Student: The target is a glutaredoxin family protein from Bacillaceae: MTKITIFTQTGCYPCIVLKHWLQQEKIDFVEKNITEDEQALEEFKELNLEFTPVSYIEHKGVKHQVLGISQKKFSNILSS

The starting antibody Fv, numbered sequentially along each chain, is: VH: EVQLVESGGGLIQPGGSLRLSCAASGFTISDYFMSWVRQAPGKGLEWVSVILYASNIHYADSVKGRFTISRDNSKNTLYLQMSSLRAEDTAVYYCARSTNGYLDYWGQGTMVTVSS VL: DIQMTQSPFTLSASVGDRVTITCRASQSVYDFLNWYQQKPGKAPKLLIYAASSLHSGVPSRFSGSESGTDFTLTISSLQPEDFATYYCQQTYNLPLTFGQGTKVEIK

A model of the two together, with the target as the first chain:
Amino acid sequence: MTKITIFTQTGCYPCIVLKHWLQQEKIDFVEKNITEDEQALEEFKELNLEFTPVSYIEHKGVKHQVLGISQKKFSNILSS
Amino acid sequence: EVQLVESGGGLIQPGGSLRLSCAASGFTISDYFMSWVRQAPGKGLEWVSVILYASNIHYADSVKGRFTISRDNSKNTLYLQMSSLRAEDTAVYYCARSTNGYLDYWGQGTMVTVSS
Amino acid sequence: DIQMTQSPFTLSASVGDRVTITCRASQSVYDFLNWYQQKPGKAPKLLIYAASSLHSGVPSRFSGSESGTDFTLTISSLQPEDFATYYCQQTYNLPLTFGQGTKVEIK
Repeated sequence: MTKITIFTQTGCYPCIVLKHWLQQEKIDFVEKNITEDEQALEEFKELNLEFTPVSYIEHKGVKHQVLGISQKKFSNILSS
Repeated sequence: EVQLVESGGGLIQPGGSLRLSCAASGFTISDYFMSWVRQAPGKGLEWVSVILYASNIHYADSVKGRFTISRDNSKNTLYLQMSSLRAEDTAVYYCARSTNGYLDYWGQGTMVTVSS
Repeated sequence: DIQMTQSPFTLSASVGDRVTITCRASQSVYDFLNWYQQKPGKAPKLLIYAASSLHSGVPSRFSGSESGTDFTLTISSLQPEDFATYYCQQTYNLPLTFGQGTKVEIK
């Protein structure tokens, strides 16, 4: 079982790039846009995050964090 | 072997319209983000537009509402439809392929001159 | 909009010189900063992406670095083919803005 959540913000071009890549690879994800969703912003602050995008991947019961747009890190996690 | 060739530039009066084309070869245009960047004579580079997929299109404020980026995947071609042209739109227009946000291949450019 | 301020506007140098060009972002762009080279009458070419990563085929004399919102392109030993105009570009926030350019001229 794999669950992917990404934190984004409006105007963030790397966020747009990451979402596009995930969609092209047919990888399901939940977007938490900190500009448009107050709960997403509160969660972002509670996690002490400083920039977007940041991805949280739960794969086979293991939780991972990927900062930025690293397709290689995503692929390595999902193939493990 | 990646190649981008722009065409459709020319002299046009203010208020006029032009459509620029960018024929791509050596790659499939639908696999990449595609951008237009312009350069006024003797000036620097200015980003104009990017298309990621049909519903994810972005424009510089200076052209928003007047320019439309599109592509025809069957012809492997990118377009920029320009309308309500102004003197300040005078520039060489480049199409470029985007990889992870950076522009790794550029065409040779096509000149658009907007003058009375 | 994020403004990218390059300095100097023009730089005169001799073959073999170490050349440094700077680009300052008006706010944080992290490592989402690219460098392009443009020769007269030609399209730009990508040199460096992600602030410090060399694009394929770019000579190792080119390097990029960052400190906060300040970015530096360095040519360790200038060659005849390096006389050109250099542009930085941020790709963190739309619109995707370029610096105004730095022209490197023969001394």

Tutor: All structures and binding effects here are computed predictions, not measurements.

Student: What does light-chain N93P/L96F do?

Tutor: It scores far below the starting design, which remains the working design. Originally, N93 grazes target G11 and C12, and L96 rests against target Y13. The variant cannot be placed reliably on the target, so no new contacts explain the drop. Proline may distort the loop, or phenylalanine may crowd Y13, but neither substitution is tested alone.

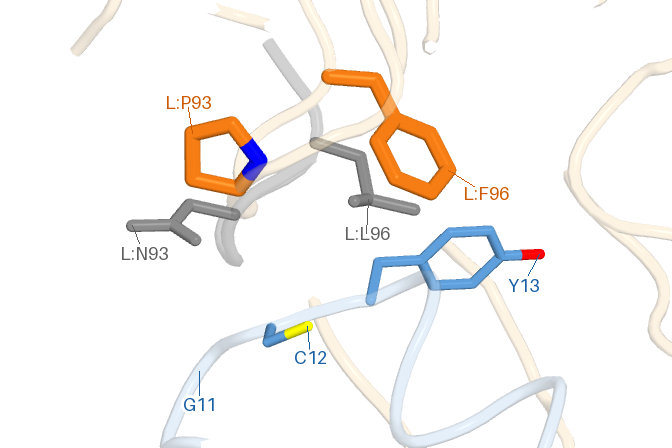
Light-chain N93P/L96F, with old side chains in gray, new ones in orange, and target G11, C12 and Y13 in blue. Dashes in these pictures mark polar contacts in a single prediction; the text counts only contacts that most of the models share.

Student: And light-chain N93M?

Tutor: The modelled interface improves greatly, and this becomes the working design. Where asparagine only brushes target G11 and C12, methionine in this CDR-L3 position packs against both and reaches target Q9. A longer, flexible, nonpolar side chain seems to fit along this target loop better than a short amide.

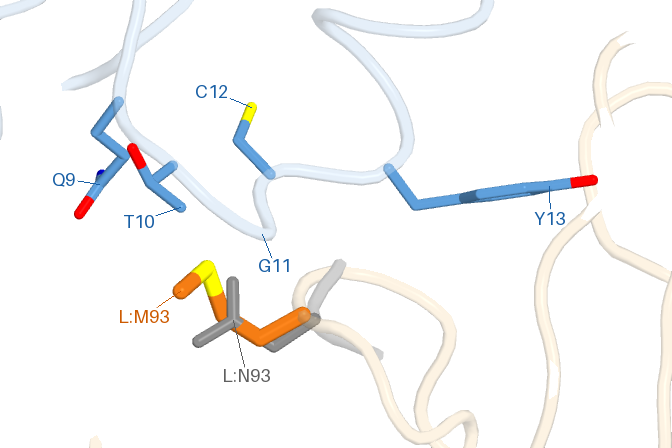
Light-chain N93M beside target Q9 through Y13.

Student: What about light-chain T91L?

Tutor: The score is essentially unchanged, so T91 stays. Threonine skims target Y13 and P14, whereas leucine packs against Y13. That closer contact brings no evident benefit.

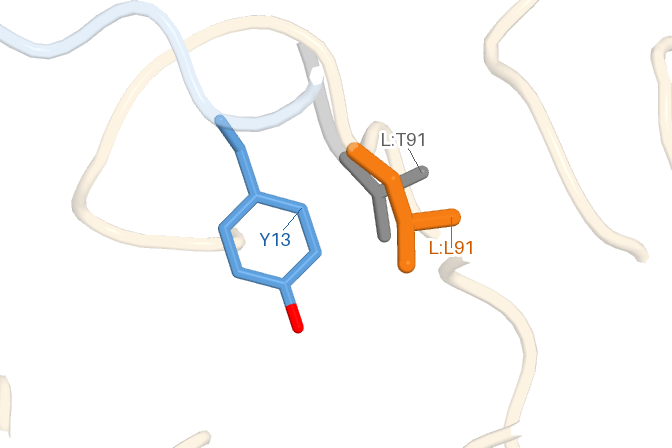
Light-chain T91L with target Y13.

Student: How does light-chain Y30H, in CDR-L1, fare?

Tutor: It scores level with the working design and is not kept. Tyrosine lies against target F51 and hydrogen-bonds to the backbone of target E50. Histidine keeps the F51 contact without the bond, while light-chain F32 gains contact with target I69. The bond may be dispensable, or its loss may be offset.

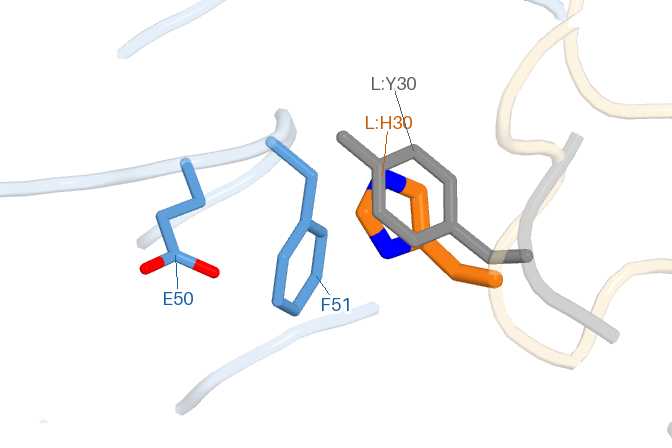
Light-chain Y30H near target E50 and F51.

Student: What happens with heavy-chain A54S and light-chain M93R together?

Tutor: This variant is predicted to bind more weakly, so both are dropped. Heavy-chain position 54 has no lasting target contact with either residue. Arginine replaces methionine's packing on target Q9, G11 and C12 with hydrogen bonds to Q9 and the T10 backbone. Those bonds may not repay the lost packing and the cost of drawing a charge out of water, though A54S could also contribute.

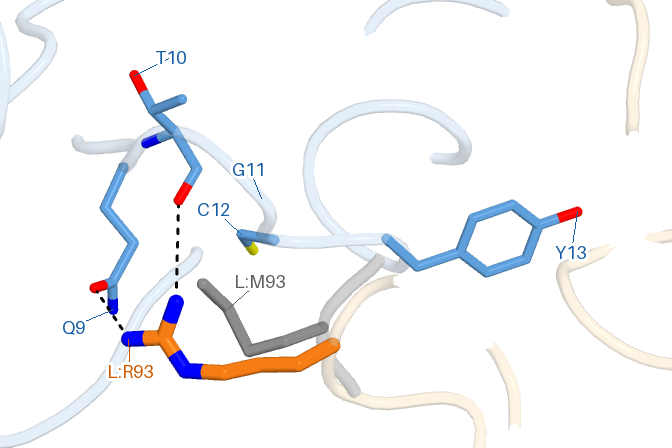
Light-chain M93R alongside target Q9 through Y13.

Student: And heavy-chain N100K, in CDR-H3?

Tutor: It scores above the working design and replaces it. Asparagine lightly touches target V17 and I69, and lysine just as lightly touches V17 and Q71. Such faint contacts do not explain the gain.

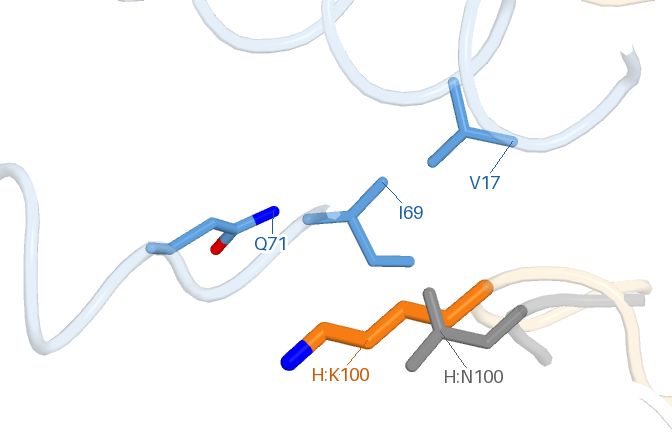
Heavy-chain N100K with target V17, I69 and Q71.

Student: What comes of heavy-chain K100R/G101D with light-chain Y30I?

Tutor: Predicted binding stays about the same, and none is retained. Heavy-chain R100 packs against target I69 and D101 against target Y13, where their predecessors make only glancing contacts. Light-chain I30 holds target F51 but loses the bond to E50, and light-chain F32 gains contact with I69. More packing does not necessarily mean a higher score.

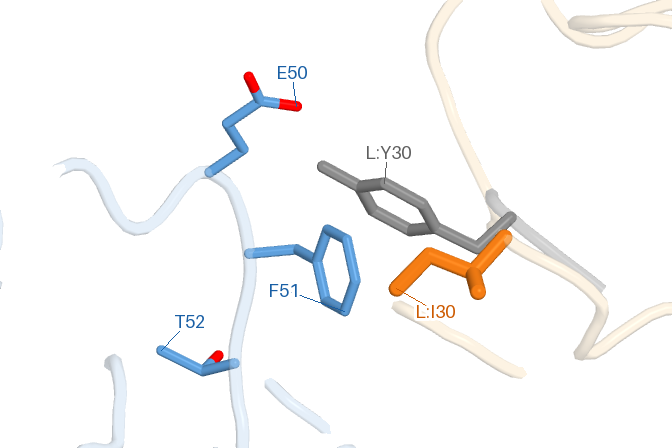
Light-chain Y30I beside target E50, F51 and T52.

Student: How about heavy-chain H58Y with light-chain T91V?

Tutor: The score hardly moves, so the working design stands. Tyrosine settles against target I16, which histidine only grazes. Valine, similar in shape to threonine, remains at the fringe of target Y13 and P14.

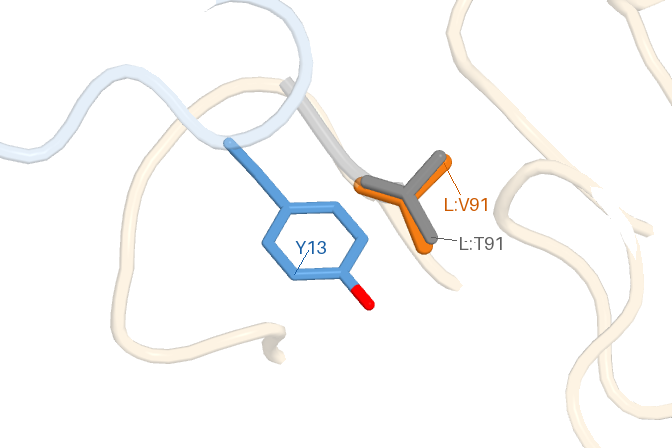
Light-chain T91V with target Y13.

Student: What does light-chain Y92H/L94R do?

Tutor: The modelled interface deteriorates sharply, and the variant is discarded. Y92 packs against target P14 and hydrogen-bonds to target Q9 and the T52 backbone. Histidine loses all of that, keeping only the backbone-to-backbone bond with target Y13. R94 preserves leucine's backbone bond with target G11 and adds packing there.

Elsewhere, heavy-chain S98 gains a bond to target Y13 and light-chain F32 meets target I69, without rescuing the variant. Losing tyrosine's reach and hydroxyl is a plausible cause, but the added charge at position 94 cannot be excluded.

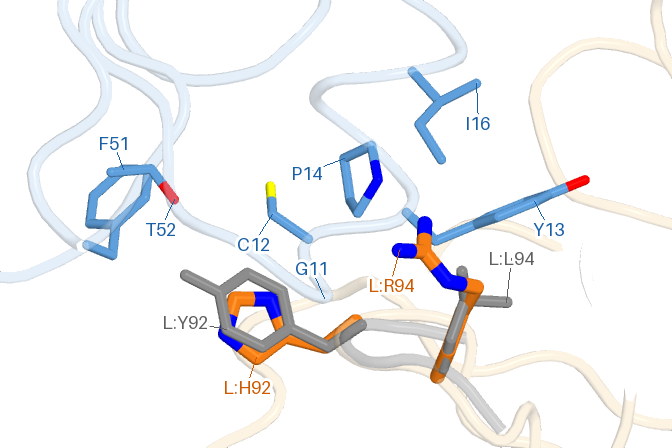
Light-chain Y92H/L94R among target residues including G11, Y13, P14 and T52.

Student: And heavy-chain G101T with light-chain T91V?

Tutor: This pair is superior by the score, and both enter the working design. Glycine, lacking a side chain, scarcely reaches target Y13, while threonine packs against Y13 and V17 on the target helix. Light-chain position 91 still only skims target Y13 and P14, and light-chain F32 gains contact with target I69. Filling space beside the helix is the likelier explanation, although G101T is not tested alone.

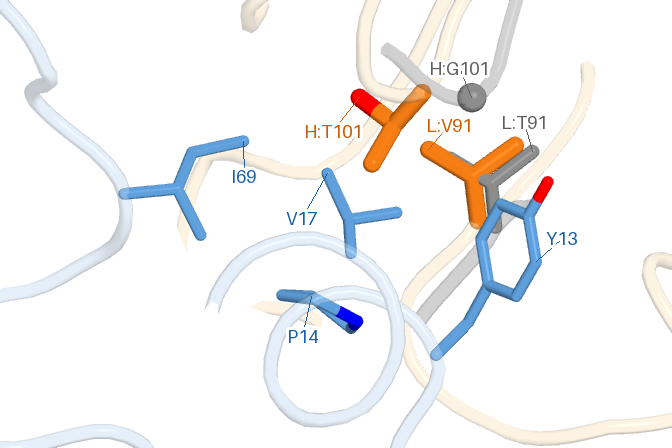
Heavy-chain G101T and light-chain T91V with target Y13, P14, V17 and I69.

Student: What about heavy-chain F33Y/V50L with light-chain L96I?

Tutor: It roughly ties with the working design and is set aside. Heavy-chain Y33 keeps phenylalanine's packing on target V17 and H20 and adds a hydrogen bond to H20. Heavy-chain L50 sits more closely against target Y13 than valine does, and light-chain I96 keeps leucine's contact there. Y13 also gains packing from light-chain V91 and L94 and a bond from the heavy-chain K100 backbone. However, heavy-chain L52 loses target H20 and heavy-chain H58 loses target I16, so gains and losses may cancel.

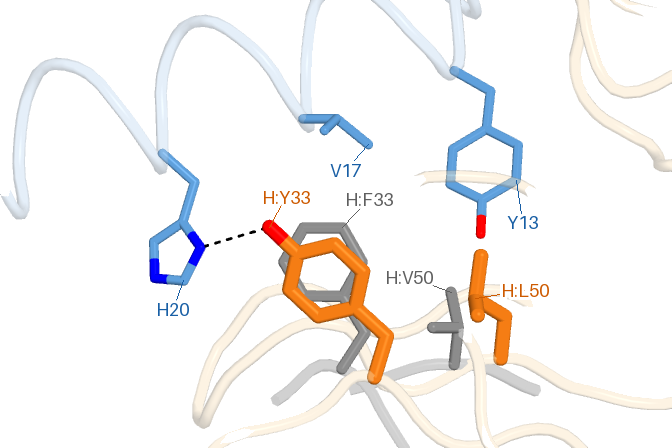
Heavy-chain F33Y/V50L near target Y13, V17 and H20.

Student: How does heavy-chain K100N with light-chain V91T/M93R compare?

Tutor: It is inferior by the score, so nothing carries forward. K100 by now packs against target I69, whereas asparagine only brushes Y13, V17 and I69. Light-chain position 91 stays marginal, and R93 again trades packing for bonds to target Q9 and the T10 backbone. Both variants containing R93 fall behind, suggesting it fits poorly, but this one also undoes the favorable N100K.

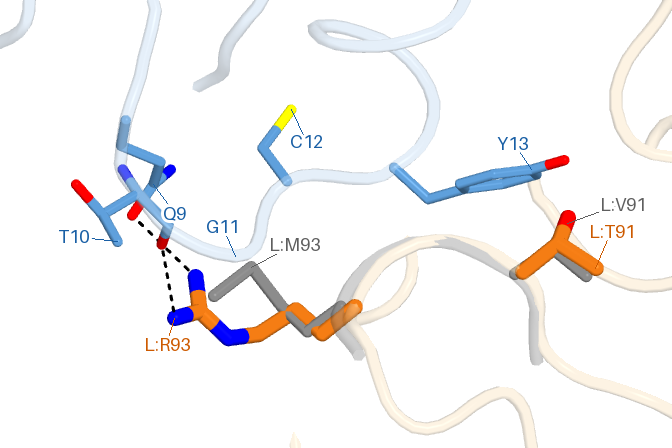
Light-chain V91T/M93R beside target Q9 through Y13.

Student: And heavy-chain N56D/S98V with light-chain Y30F?

Tutor: The variant is predicted to bind more tightly and becomes the working design. Heavy-chain positions 56 and 98 just graze target I16 and Y13, respectively, before and after. Light-chain F30 gives up the bond to the target E50 backbone and packs against E50 as well as F51. Target Y13 gains packing from heavy-chain L52 and a bond from the heavy-chain K100 backbone, while heavy-chain H58 loses target I16. A snugger fit around Y13 may help, but no single substitution can take the credit.

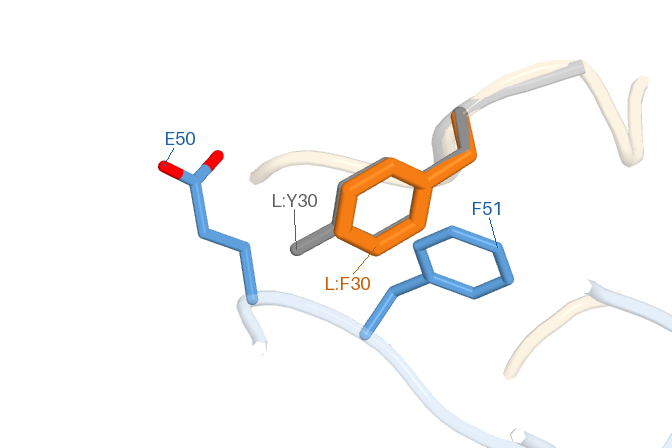
Light-chain Y30F with target E50 and F51.

Student: What follows from heavy-chain K100P/T101R with light-chain F32D?

Tutor: The modelled interface deteriorates, and the working design stays. P100 keeps the backbone bond to target Y13 but packs on V17 instead of I69, while R101 keeps contact with Y13 and adds I69. Light-chain F32 lies against target P14 and I69, but aspartate barely reaches P14. Heavy-chain L52 also loses Y13. A small charged group probably suits that nonpolar patch less than a ring does, though the three effects cannot be separated.

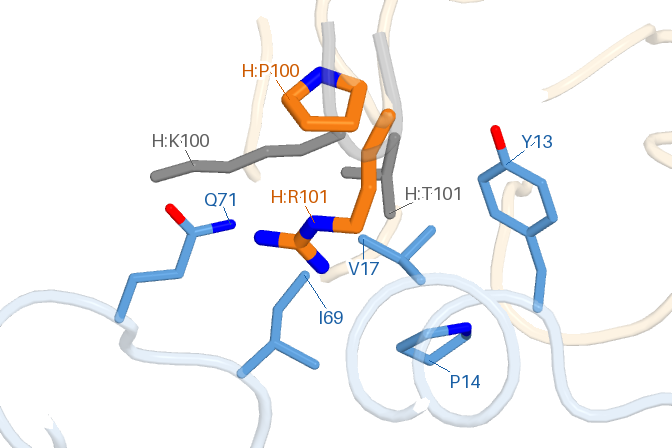
Heavy-chain K100P/T101R with target Y13, P14, V17, I69 and Q71.

Student: What about heavy-chain Y53H with light-chain M93L?

Tutor: It scores about the same, and neither is adopted. Histidine rests on target H20 as tyrosine does. Leucine keeps methionine's packing on target Q9 and C12, though not G11. Heavy-chain H58 regains target I16 while heavy-chain L52 loses target Y13. Light-chain position 93 appears to tolerate another sizeable aliphatic side chain.

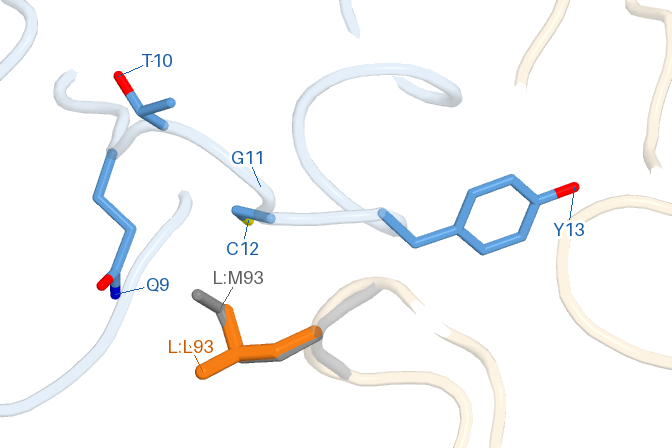
Light-chain M93L alongside target Q9 through Y13.

Student: Which design is best overall?

Tutor: The one carrying heavy-chain N56D/S98V/N100K/G101T and light-chain Y30F/T91V/N93M. It scores far above the start, with a confidently predicted interface: VH: EVQLVESGGGLIQPGGSLRLSCAASGFTISDYFMSWVRQAPGKGLEWVSVILYASDIHYADSVKGRFTISRDNSKNTLYLQMSSLRAEDTAVYYCARVTKTYLDYWGQGTMVTVSS VL: DIQMTQSPFTLSASVGDRVTITCRASQSVFDFLNWYQQKPGKAPKLLIYAASSLHSGVPSRFSGSESGTDFTLTISSLQPEDFATYYCQQVYMLPLTFGQGTKVEIK

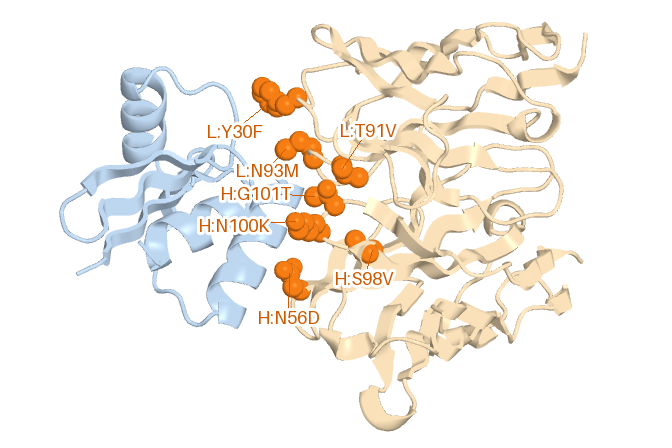
The whole final complex, with the target pale blue, the binder pale orange, and side chains that differ from the start as orange spheres.

Student: What does this target want from a binder?

Tutor: The predictions favor surrounding target Y13 with mostly nonpolar side chains: heavy-chain L52 and T101 and light-chain L94 and L96. Light-chain CDR-L3 also pairs its backbone with target G11 and Y13. There they favor tyrosine at 92, for both packing and hydrogen bonds, and methionine at 93, the clearest single gain, with leucine apparently acceptable.

Around that core, the favored design sets rings against the target: light-chain F30 on F51, light-chain F32 on P14 and I69, heavy-chain F33 on V17 and heavy-chain Y53 on H20. Light-chain position 30 seems tolerant, and heavy-chain position 100 does better with lysine than asparagine.

The predictions disfavor light-chain N93P/L96F and Y92H/L94R and, on evidence from combined substitutions, arginine at light-chain 93 or aspartate at light-chain 32. Overall, they favor preserving close nonpolar packing over exchanging it for charged contacts.